# Antibody substitutions against a Bacillus YlbF family regulator

The target is a YlbF family regulator from Bacillus: MKALLEQGPALETIIRGSREYQLLRKLAAEINADPAARQLIEDFRSIHHLLQEKQIRGENLSPADIQKLQVLESGLMQNPKTASYLQAEEQIFQAIQELNMMLARPMDEIYSGV

The starting antibody Fv, numbered sequentially along each chain, is: VH: QVQLQESGPGLVKPSETLSLTCTVSGFYNRYYSIHWVRQAPGKGLEWLGVIIPFGYTLYNTPFTSRLTISVDTSKNQFSLKLSSVTAADTAVYYCARSRFTGIGHWGQGTLVTVSS VL: EIVLTQSPDFQSVTPKEKVTITCRASQSVNKNLHWYQQKPDQSPKLLIKHANQLASGIPSRFSGSGSGTDFTLTINSLEAEDAATYYCQQYNNYPVTFGQGTKLEIK

The two are predicted to dock like this:
């Protein structure tokens, strides 16, 4: 298993050098410097925290909660900085997940065998 | 790439419960929502419901008494159960993922026929 | 519930023509409206998001416009591969609703 783990630094370097990662870092800085974009991200984080709190307490969502989430999601998509950031983030996580699936294949084959 | 695959029995008897599973290959981010949409043969798209972050479900009004959507996050598996089915529930059933409004990734769909 | 009414239900069209499809909402949906293309035996494909934003990988001959209750999908020089059914979908309010569809066929 050491040989497998020794490949990790090379994969990390590939991610750090990717167009998606560089764009993500650039957009994170631009979002933090843009009060409107930063507010969108903060509001989205806050509504997600509210949803989590209500879930723990077993509470239903109010119509106002649902409307606020829809408005924030629309705003995130319309803002070029937040939209591009989330797209780049998704591309990176999708690639990582595909890699995880490939690495799991040998075990999946054992478990599906008779 | 994100891939969604519906699975379940293709034939269900009237009055029974239709049960489908959607497996989302790849990383599931708790910021994504999973929708269920169906299409009767030769008909349009009908939104059934959604599971949004933190496990909340929202259902289309005609289905509120019959539909259950759930998630097993450890397996990236989403389930649909539709009780008391009739022939009117015969359709292709899709699961689909949205991030921030657009339903951009759709499963291939699975036909469910409700017949004696 | 917000009802979306598309027009026309069906249109037979000649290649290279301009095609216009409309979607009218029963109440304002602001710009929270998407357009989808569905070819026979295929899943729907996102064309236009947020009324007027071209989705990734969609040819520039497609465009969307509108706000409030009246929306338009335009195909500026129809190609044979554009024969499909087109749906509008609003996400301003739950439940999410679709228009009844507009089928385009090639003459």
């Amino acid at each position: 298993m050491k040989a497998l783990l020794e490949q990790g630094p090379a994969l990390e370097t590939i991610i750090r050098g990717s167009r998606e990662y560089q764009l993500l870092r650039k957009l994170a800085a631009e979002i933090n410097a843009d009060p409107a974009a930063r507010q969108l991200i903060e509001d989205f984080r806050s509504i997600h925290h509210l949803l989590q709190e209500k879930q723990i307490r077993g509470e239903n969502l109010s119509p106002a909660d649902i409307q606020k989430l829809q408005v924030l999601e629309s705003g995130l998509m319309q803002n070029p900085k937040t939209a591009s950031y989330l797209q780049a983030e998704e591309q990176i996580f999708q690639a990582i997940q595909e890699l995880n699936m490939m690495l799991a294949r040998p075990m999946d084959e054992i478990y599906s065998g008779v | 790439q994100v891939q969604l695959q519906e699975s379940g029995p293709g034939l269900v008897k009237p009055s029974e419960t239709l049960s489908l599973t959607c497996t989302v290959s790849g990383f599931y981010n708790r910021y994504y929502s999973i929708h269920w949409v169906r299409q009767a043969p030769g008909k349009g798209l009908e939104w059934l419901g959604v599971i949004i972050p933190f496990g909340y479900t929202l259902y289309n009004t005609p289905f509120t008494s019959r539909l259950t959507i759930s998630v097993d996050t450890s397996k990236n598996q989403f389930s649909l159960k539709l009780s008391s089915v009739t022939a009117a529930d015969t359709a292709v059933y899709y699961c689909a993922r949205s991030r921030f409004t657009g339903i951009g990734h759709w499963g291939q769909g699975t036909l469910v026929t409700v017949s004696s | 519930e917000i009802v979306l009414t598309q027009s026309p239900d069906f249109q037979s069209v000649t290649p290279k023509e301009k095609v216009t499809i409309t979607c009218r909402a029963s109440q304002s949906v602001n710009k929270n409206l998407h357009w989808y293309q569905q070819k026979p035996d295929q899943s729907p494909k996102l064309l236009i998001k947020h009324a007027n934003q071209l989705a990734s990988g969609i040819p520039s001959r497609f465009s969307g416009s509108g706000s409030g209750t009246d929306f338009t999908l335009t195909i500026n020089s129809l190609e044979a591969e554009d024969a499909a059914t087109y749906y509008c979908q609003q996400y301003n309010n739950y439940p999410v609703t679709f228009g009844q569809g507009t089928k385009l066929e090639i003459k």

All structures and binding effects here are computed predictions, not measurements.

## The heavy-chain loops

What happens to binding in the heavy-chain Y56R mutant? It likely goes down. Tyr56 lies against target Leu51, Asn60 and Leu61 and hydrogen-bonds to the backbone of Gln55 and Glu59. The arginine mutant cannot be placed reliably, so its contacts are unknown. The starting antibody remains the working design.

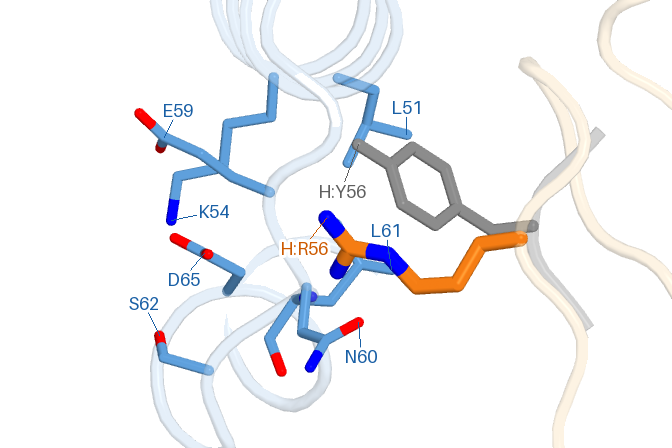
Heavy-chain Y56R overlaid on the earlier pose, with the old side chain gray, the new one orange and target residues, including Leu51, Asn60 and Leu61, blue. In every panel, a dashed line is a polar contact in that particular model; a bond that most other predictions lack is treated as absent in the text.

Is heavy-chain Y32R likely to harm binding? No, it is likely neutral. Arginine keeps tyrosine's contact with target Glu90 and adds a salt bridge to it. However, heavy-chain Phe100 loses target Phe44 and Glu73, which may offset the gain. Tyr32 stays.

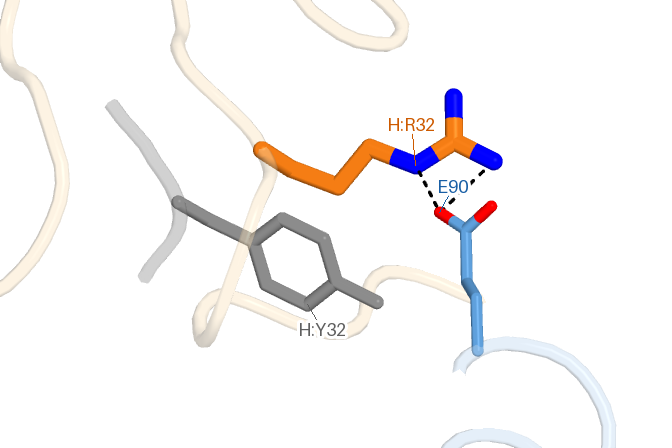
Heavy-chain Y32R beside target Glu90.

What's the verdict on heavy-chain F27H? Neutral, with predicted binding about the same. Phe27 rests against target Phe93 and Gln97 and makes a backbone hydrogen bond to the latter. Histidine only grazes Gln97, though a new contact between heavy-chain Arg99 and target Glu90 may compensate. The substitution is not kept.

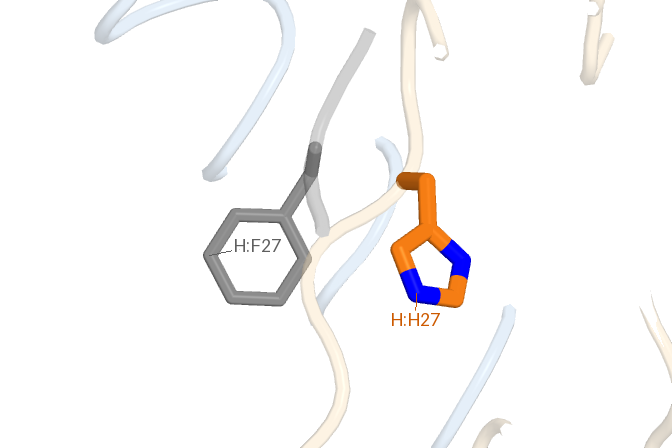
Heavy-chain F27H, with the old binder overlaid on the new pose.

Does heavy-chain F100I give the target a stronger partner than the working design? No, a predicted equivalent, so Phe100 stays. Its ring touches target Phe44, Glu73 and Leu86. Isoleucine trades Phe44 for Leu76, plausibly an even exchange of hydrophobic contacts.

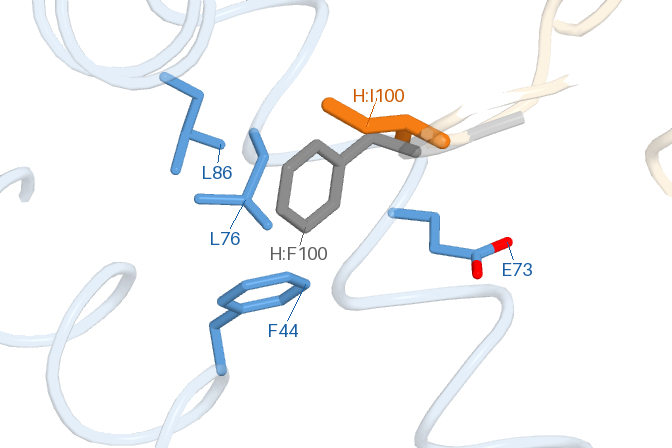
Heavy-chain F100I among target Phe44, Glu73, Leu76 and Leu86.

What happens to binding with heavy-chain F100T? It likely stays put. The smaller, more polar threonine retains only target Glu73, and the contacts do not explain why losing Phe44 and Leu86 costs so little. The working design is unchanged.

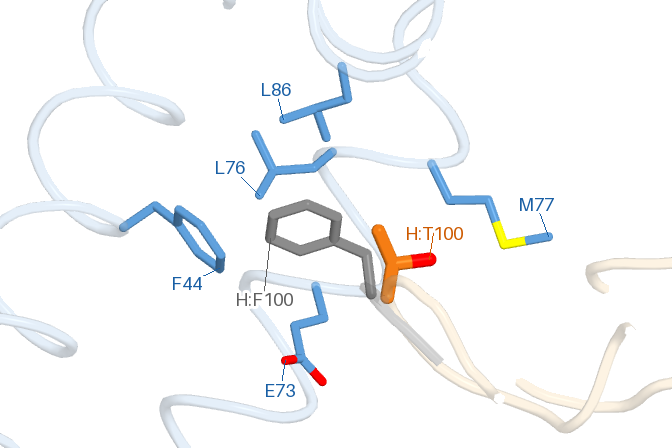
Heavy-chain F100T near target Phe44, Glu73 and Leu86.

Is heavy-chain L58V likely to be harmful? No, likely neutral. Leucine and valine both meet target Ile66, suggesting that a shorter hydrophobic side chain is enough here. Leu58 is retained.

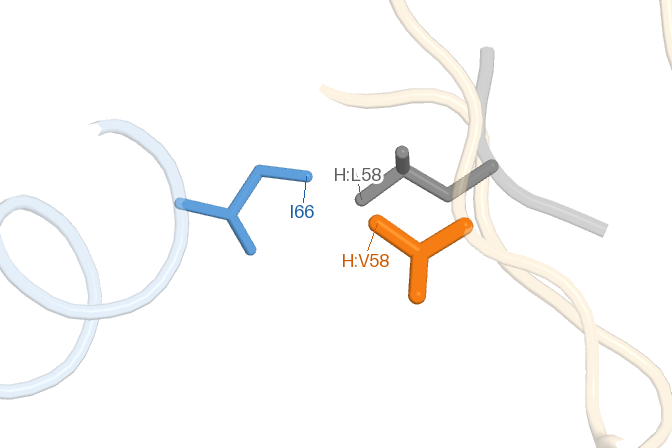
Heavy-chain L58V beside target Ile66.

What's the verdict on heavy-chain Y32H? Favourable: predicted binding improves. Tyrosine sits against target Glu90, whereas histidine just brushes it in this model, and heavy-chain Arg99 now settles against that glutamate. The smaller ring may leave its neighbours more room around Glu90 than tyrosine or arginine does. His32 joins the working design.

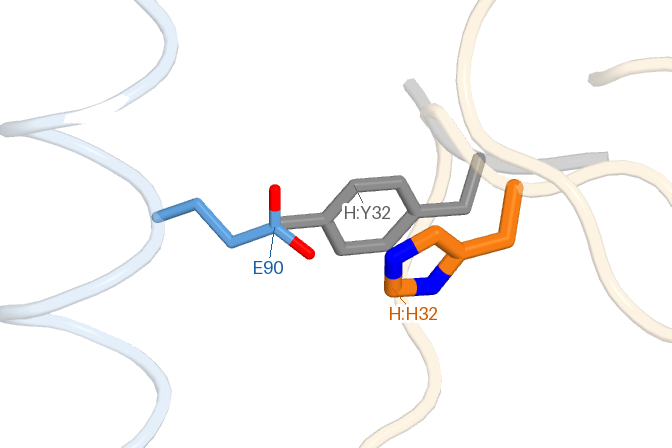
Heavy-chain Y32H beside target Glu90.

Does heavy-chain Y56D make a stronger partner? No, a much weaker one is predicted, and it is discarded. Tyr56 spans target Leu51, Gln55, Asn60 and Leu61 while hydrogen-bonding to the nearby backbone. The mutant has no dependable modelled position, but a short, charged aspartate seems ill suited to covering that surface.

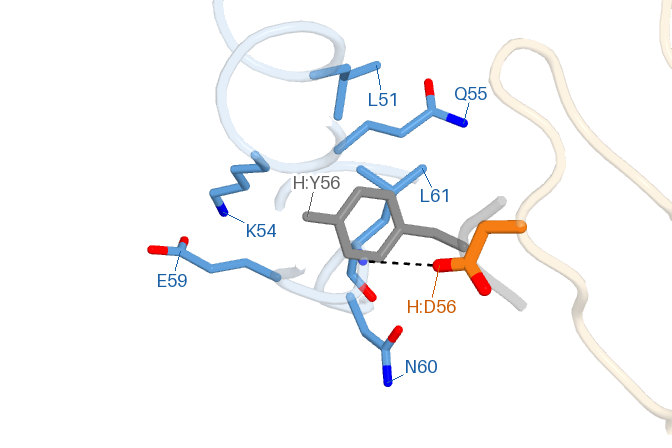
Heavy-chain Y56D near target Leu51, Gln55, Glu59 and Leu61.

## Around the target helix from Leu86 to Gln97

What happens to binding in the heavy-chain F27W mutant? It likely holds steady. In the working design, Phe27 contacts target Phe93, Gln94 and Gln97. Tryptophan keeps only Gln94 and loses the backbone hydrogen bond to Gln97, so these particular contacts appear dispensable. Phe27 stays.

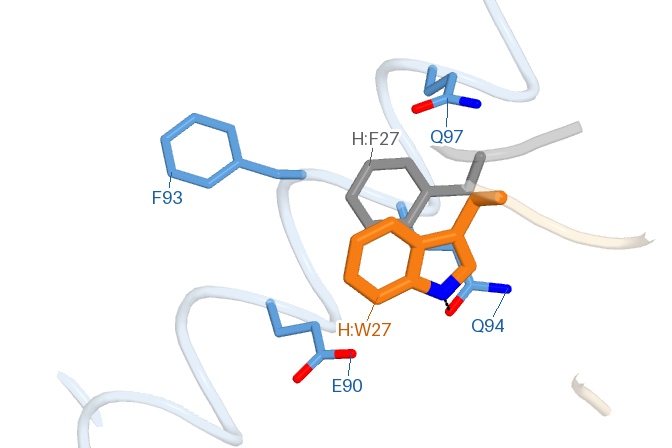
Heavy-chain F27W near target Phe93, Gln94 and Gln97.

Is heavy-chain R99Y likely to hurt binding? No, it is likely neutral and is not adopted. Tyrosine gives up arginine's salt bridge with target Glu90 but still touches that residue. It also keeps the hydrogen bond to the backbone of target Leu86 and now leans on that leucine. Added contacts from heavy-chain Arg30, Tyr31 and His32 may help balance the lost charge pair.

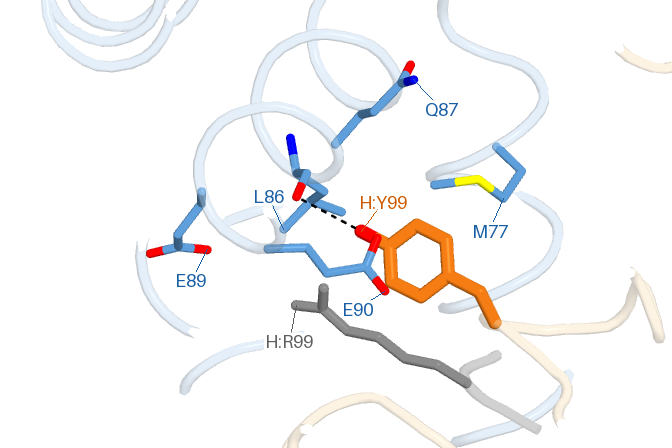
Heavy-chain R99Y among target Met77, Leu86, Gln87 and Glu90.

What's the verdict on heavy-chain F27Y? Neutral, with little change in expected binding. The backbone hydrogen bond to target Gln97 survives, but packing against Phe93, Gln94 and Gln97 goes. Perhaps in compensation, heavy-chain Arg30 gains a backbone hydrogen bond to target His48, and heavy-chain Tyr31 reaches target Glu89. The mutant is set aside.

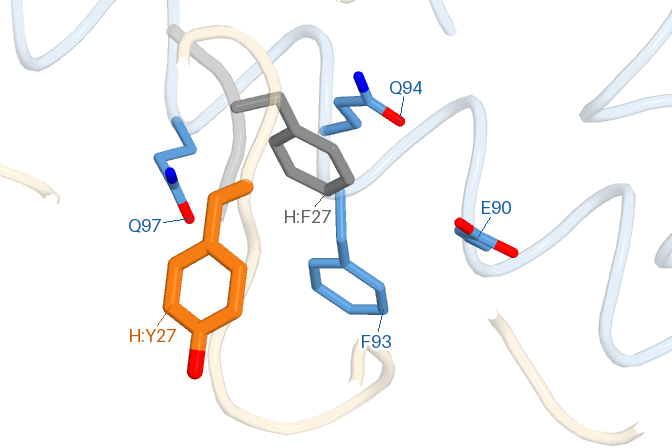
Heavy-chain F27Y near target Phe93, Gln94 and Gln97.

Does heavy-chain R99F give the target a stronger partner? Yes, a much stronger one is predicted. Arginine's salt bridge with target Glu90 and hydrogen bond to the Leu86 backbone disappear. Phenylalanine instead nestles among target Met77, Leu86, Gln87 and Glu90, while heavy-chain Tyr31 gains contact with target Glu89.

Despite the nearby acids, this site seems to prefer a nonpolar ring. Tyrosine brings no predicted gain here, possibly because its hydroxyl ties the ring to the backbone, away from Met77 and Gln87. Phe99 is carried forward with His32.

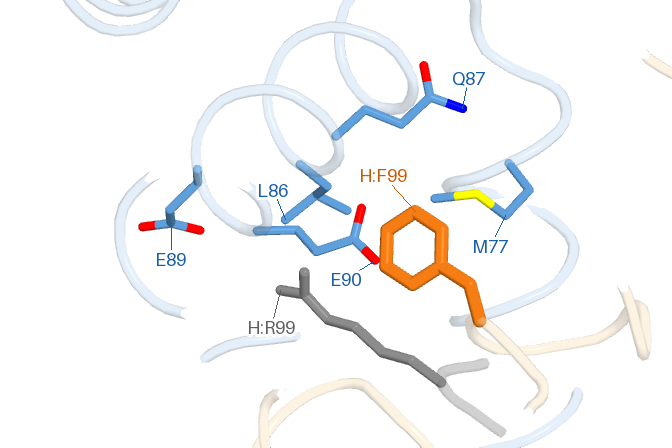
Heavy-chain R99F among target Met77, Leu86, Gln87 and Glu90.

What happens to binding with heavy-chain F27I? It likely drops sharply, so Phe27 remains. The backbone hydrogen bond to target Gln97 is lost, and isoleucine only skims Gln94. Heavy-chain Asn29 gains target Glu90, but heavy-chain Tyr31 loses target Glu89. Histidine and tryptophan also lack that hydrogen bond, yet are tolerated in earlier working designs, so the loop may need a flat ring more than the bond itself.

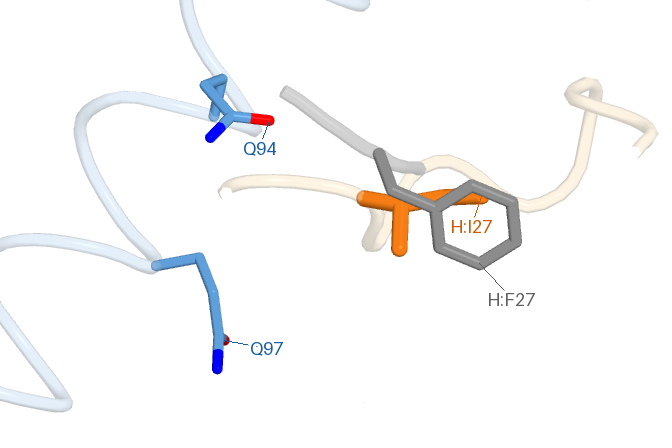
Heavy-chain F27I near target Gln94 and Gln97.

Is heavy-chain Y28F likely to be harmful? Yes, likely very harmful. Tyr28 lies against target Phe93 and Gln94, and phenylalanine leaves both. A new backbone hydrogen bond to target Gln97 and a contact between heavy-chain Pro53 and target His48 do not make up the difference. The hydroxyl may help position the ring, although the contacts do not show how. Tyr28 stays.

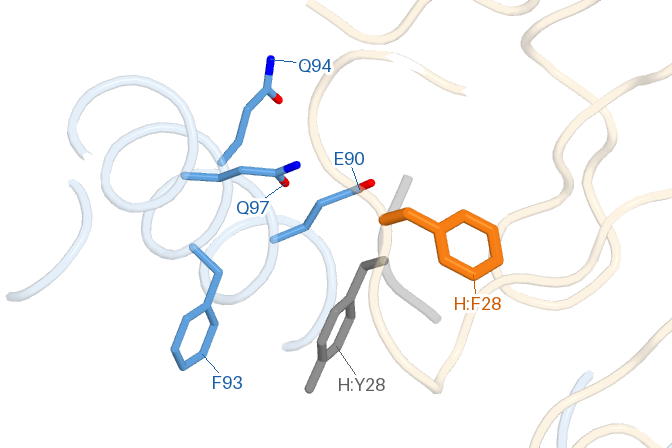
Heavy-chain Y28F near target Phe93, Gln94 and Gln97.

## The second binding loop of each chain

What's the verdict on light-chain H50L? Favourable, with stronger predicted binding. His50 touches target Met77 and Gln78, while leucine touches only Met77. Heavy-chain Thr101 shifts from target Glu73 to Met77, and light-chain Gln53 hydrogen-bonds to the Met77 backbone, though light-chain Asn32 loses its bond to target Ser74. A snugger, less polar setting for the methionine may explain the gain. Leu50 enters the working design.

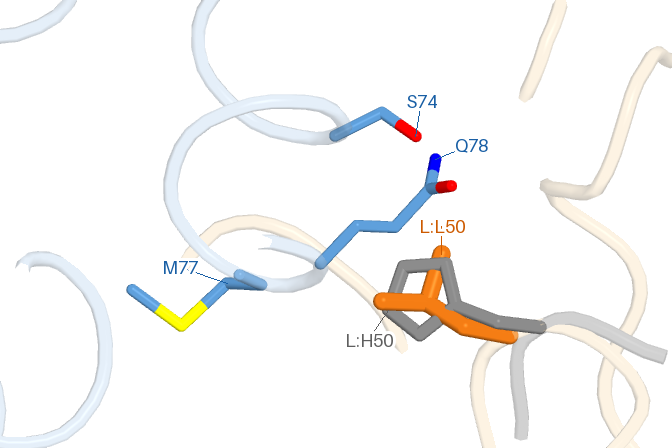
Light-chain H50L beside target Ser74, Met77 and Gln78.

Does heavy-chain Y56T make a stronger partner? No, it is predicted to be far weaker and is rejected. Tyr56 hydrogen-bonds to the backbone of target Leu51, Gln55 and Glu59 and covers Gln55, Asn60 and Leu61. Threonine reaches only Leu61, and heavy-chain Phe54 loses its packing against target Gln55. New contacts elsewhere, with target Glu98 and Gln78, do not rescue it. Threonine has a hydroxyl but probably lacks the length to use it here.

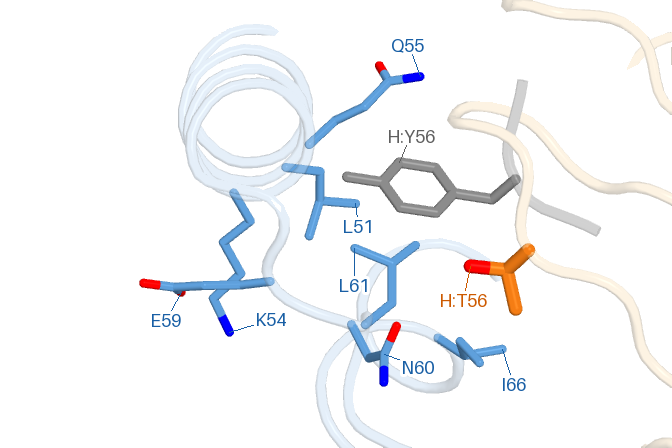
Heavy-chain Y56T near target Leu51, Gln55, Glu59 and Leu61.

## The whole interface

The best design combines heavy-chain Y32H and R99F with light-chain H50L. Its interface is confidently modelled, and its predicted binding is far better than that of the starting antibody.

Its sequence is: VH: QVQLQESGPGLVKPSETLSLTCTVSGFYNRYHSIHWVRQAPGKGLEWLGVIIPFGYTLYNTPFTSRLTISVDTSKNQFSLKLSSVTAADTAVYYCARSFFTGIGHWGQGTLVTVSS VL: EIVLTQSPDFQSVTPKEKVTITCRASQSVNKNLHWYQQKPDQSPKLLIKLANQLASGIPSRFSGSGSGTDFTLTINSLEAEDAATYYCQQYNNYPVTFGQGTKLEIK

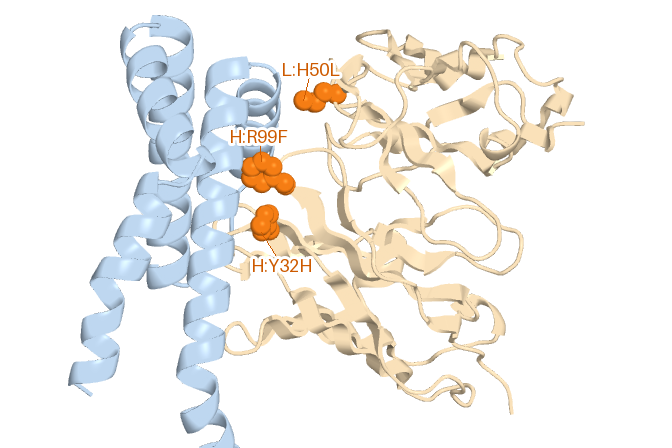
The final complex, with the target pale blue, the binder pale orange and side chains that differ from the start as orange spheres.

What does this target want from a binder? The predictions favour nonpolar side chains around target Met77: phenylalanine at heavy-chain 99, which also reaches Leu86, and leucine at light-chain 50. Beside target Glu90 they favour histidine at heavy-chain 32, which hydrogen-bonds to it in the final model while heavy-chain Arg97 supplies a salt bridge. Heavy-chain Tyr31 and Phe54 also make broad contacts around target His48, though neither is varied.

On the heavy chain, the predictions also favour keeping Tyr56 against the target's Glu59 to Leu61 loop, Tyr28 against target Phe93, and an aromatic ring at position 27. Positions 58 and 100 tolerate the smaller side chains tried. The substitutions to avoid are arginine, aspartate or threonine at 56, phenylalanine at 28 and isoleucine at 27.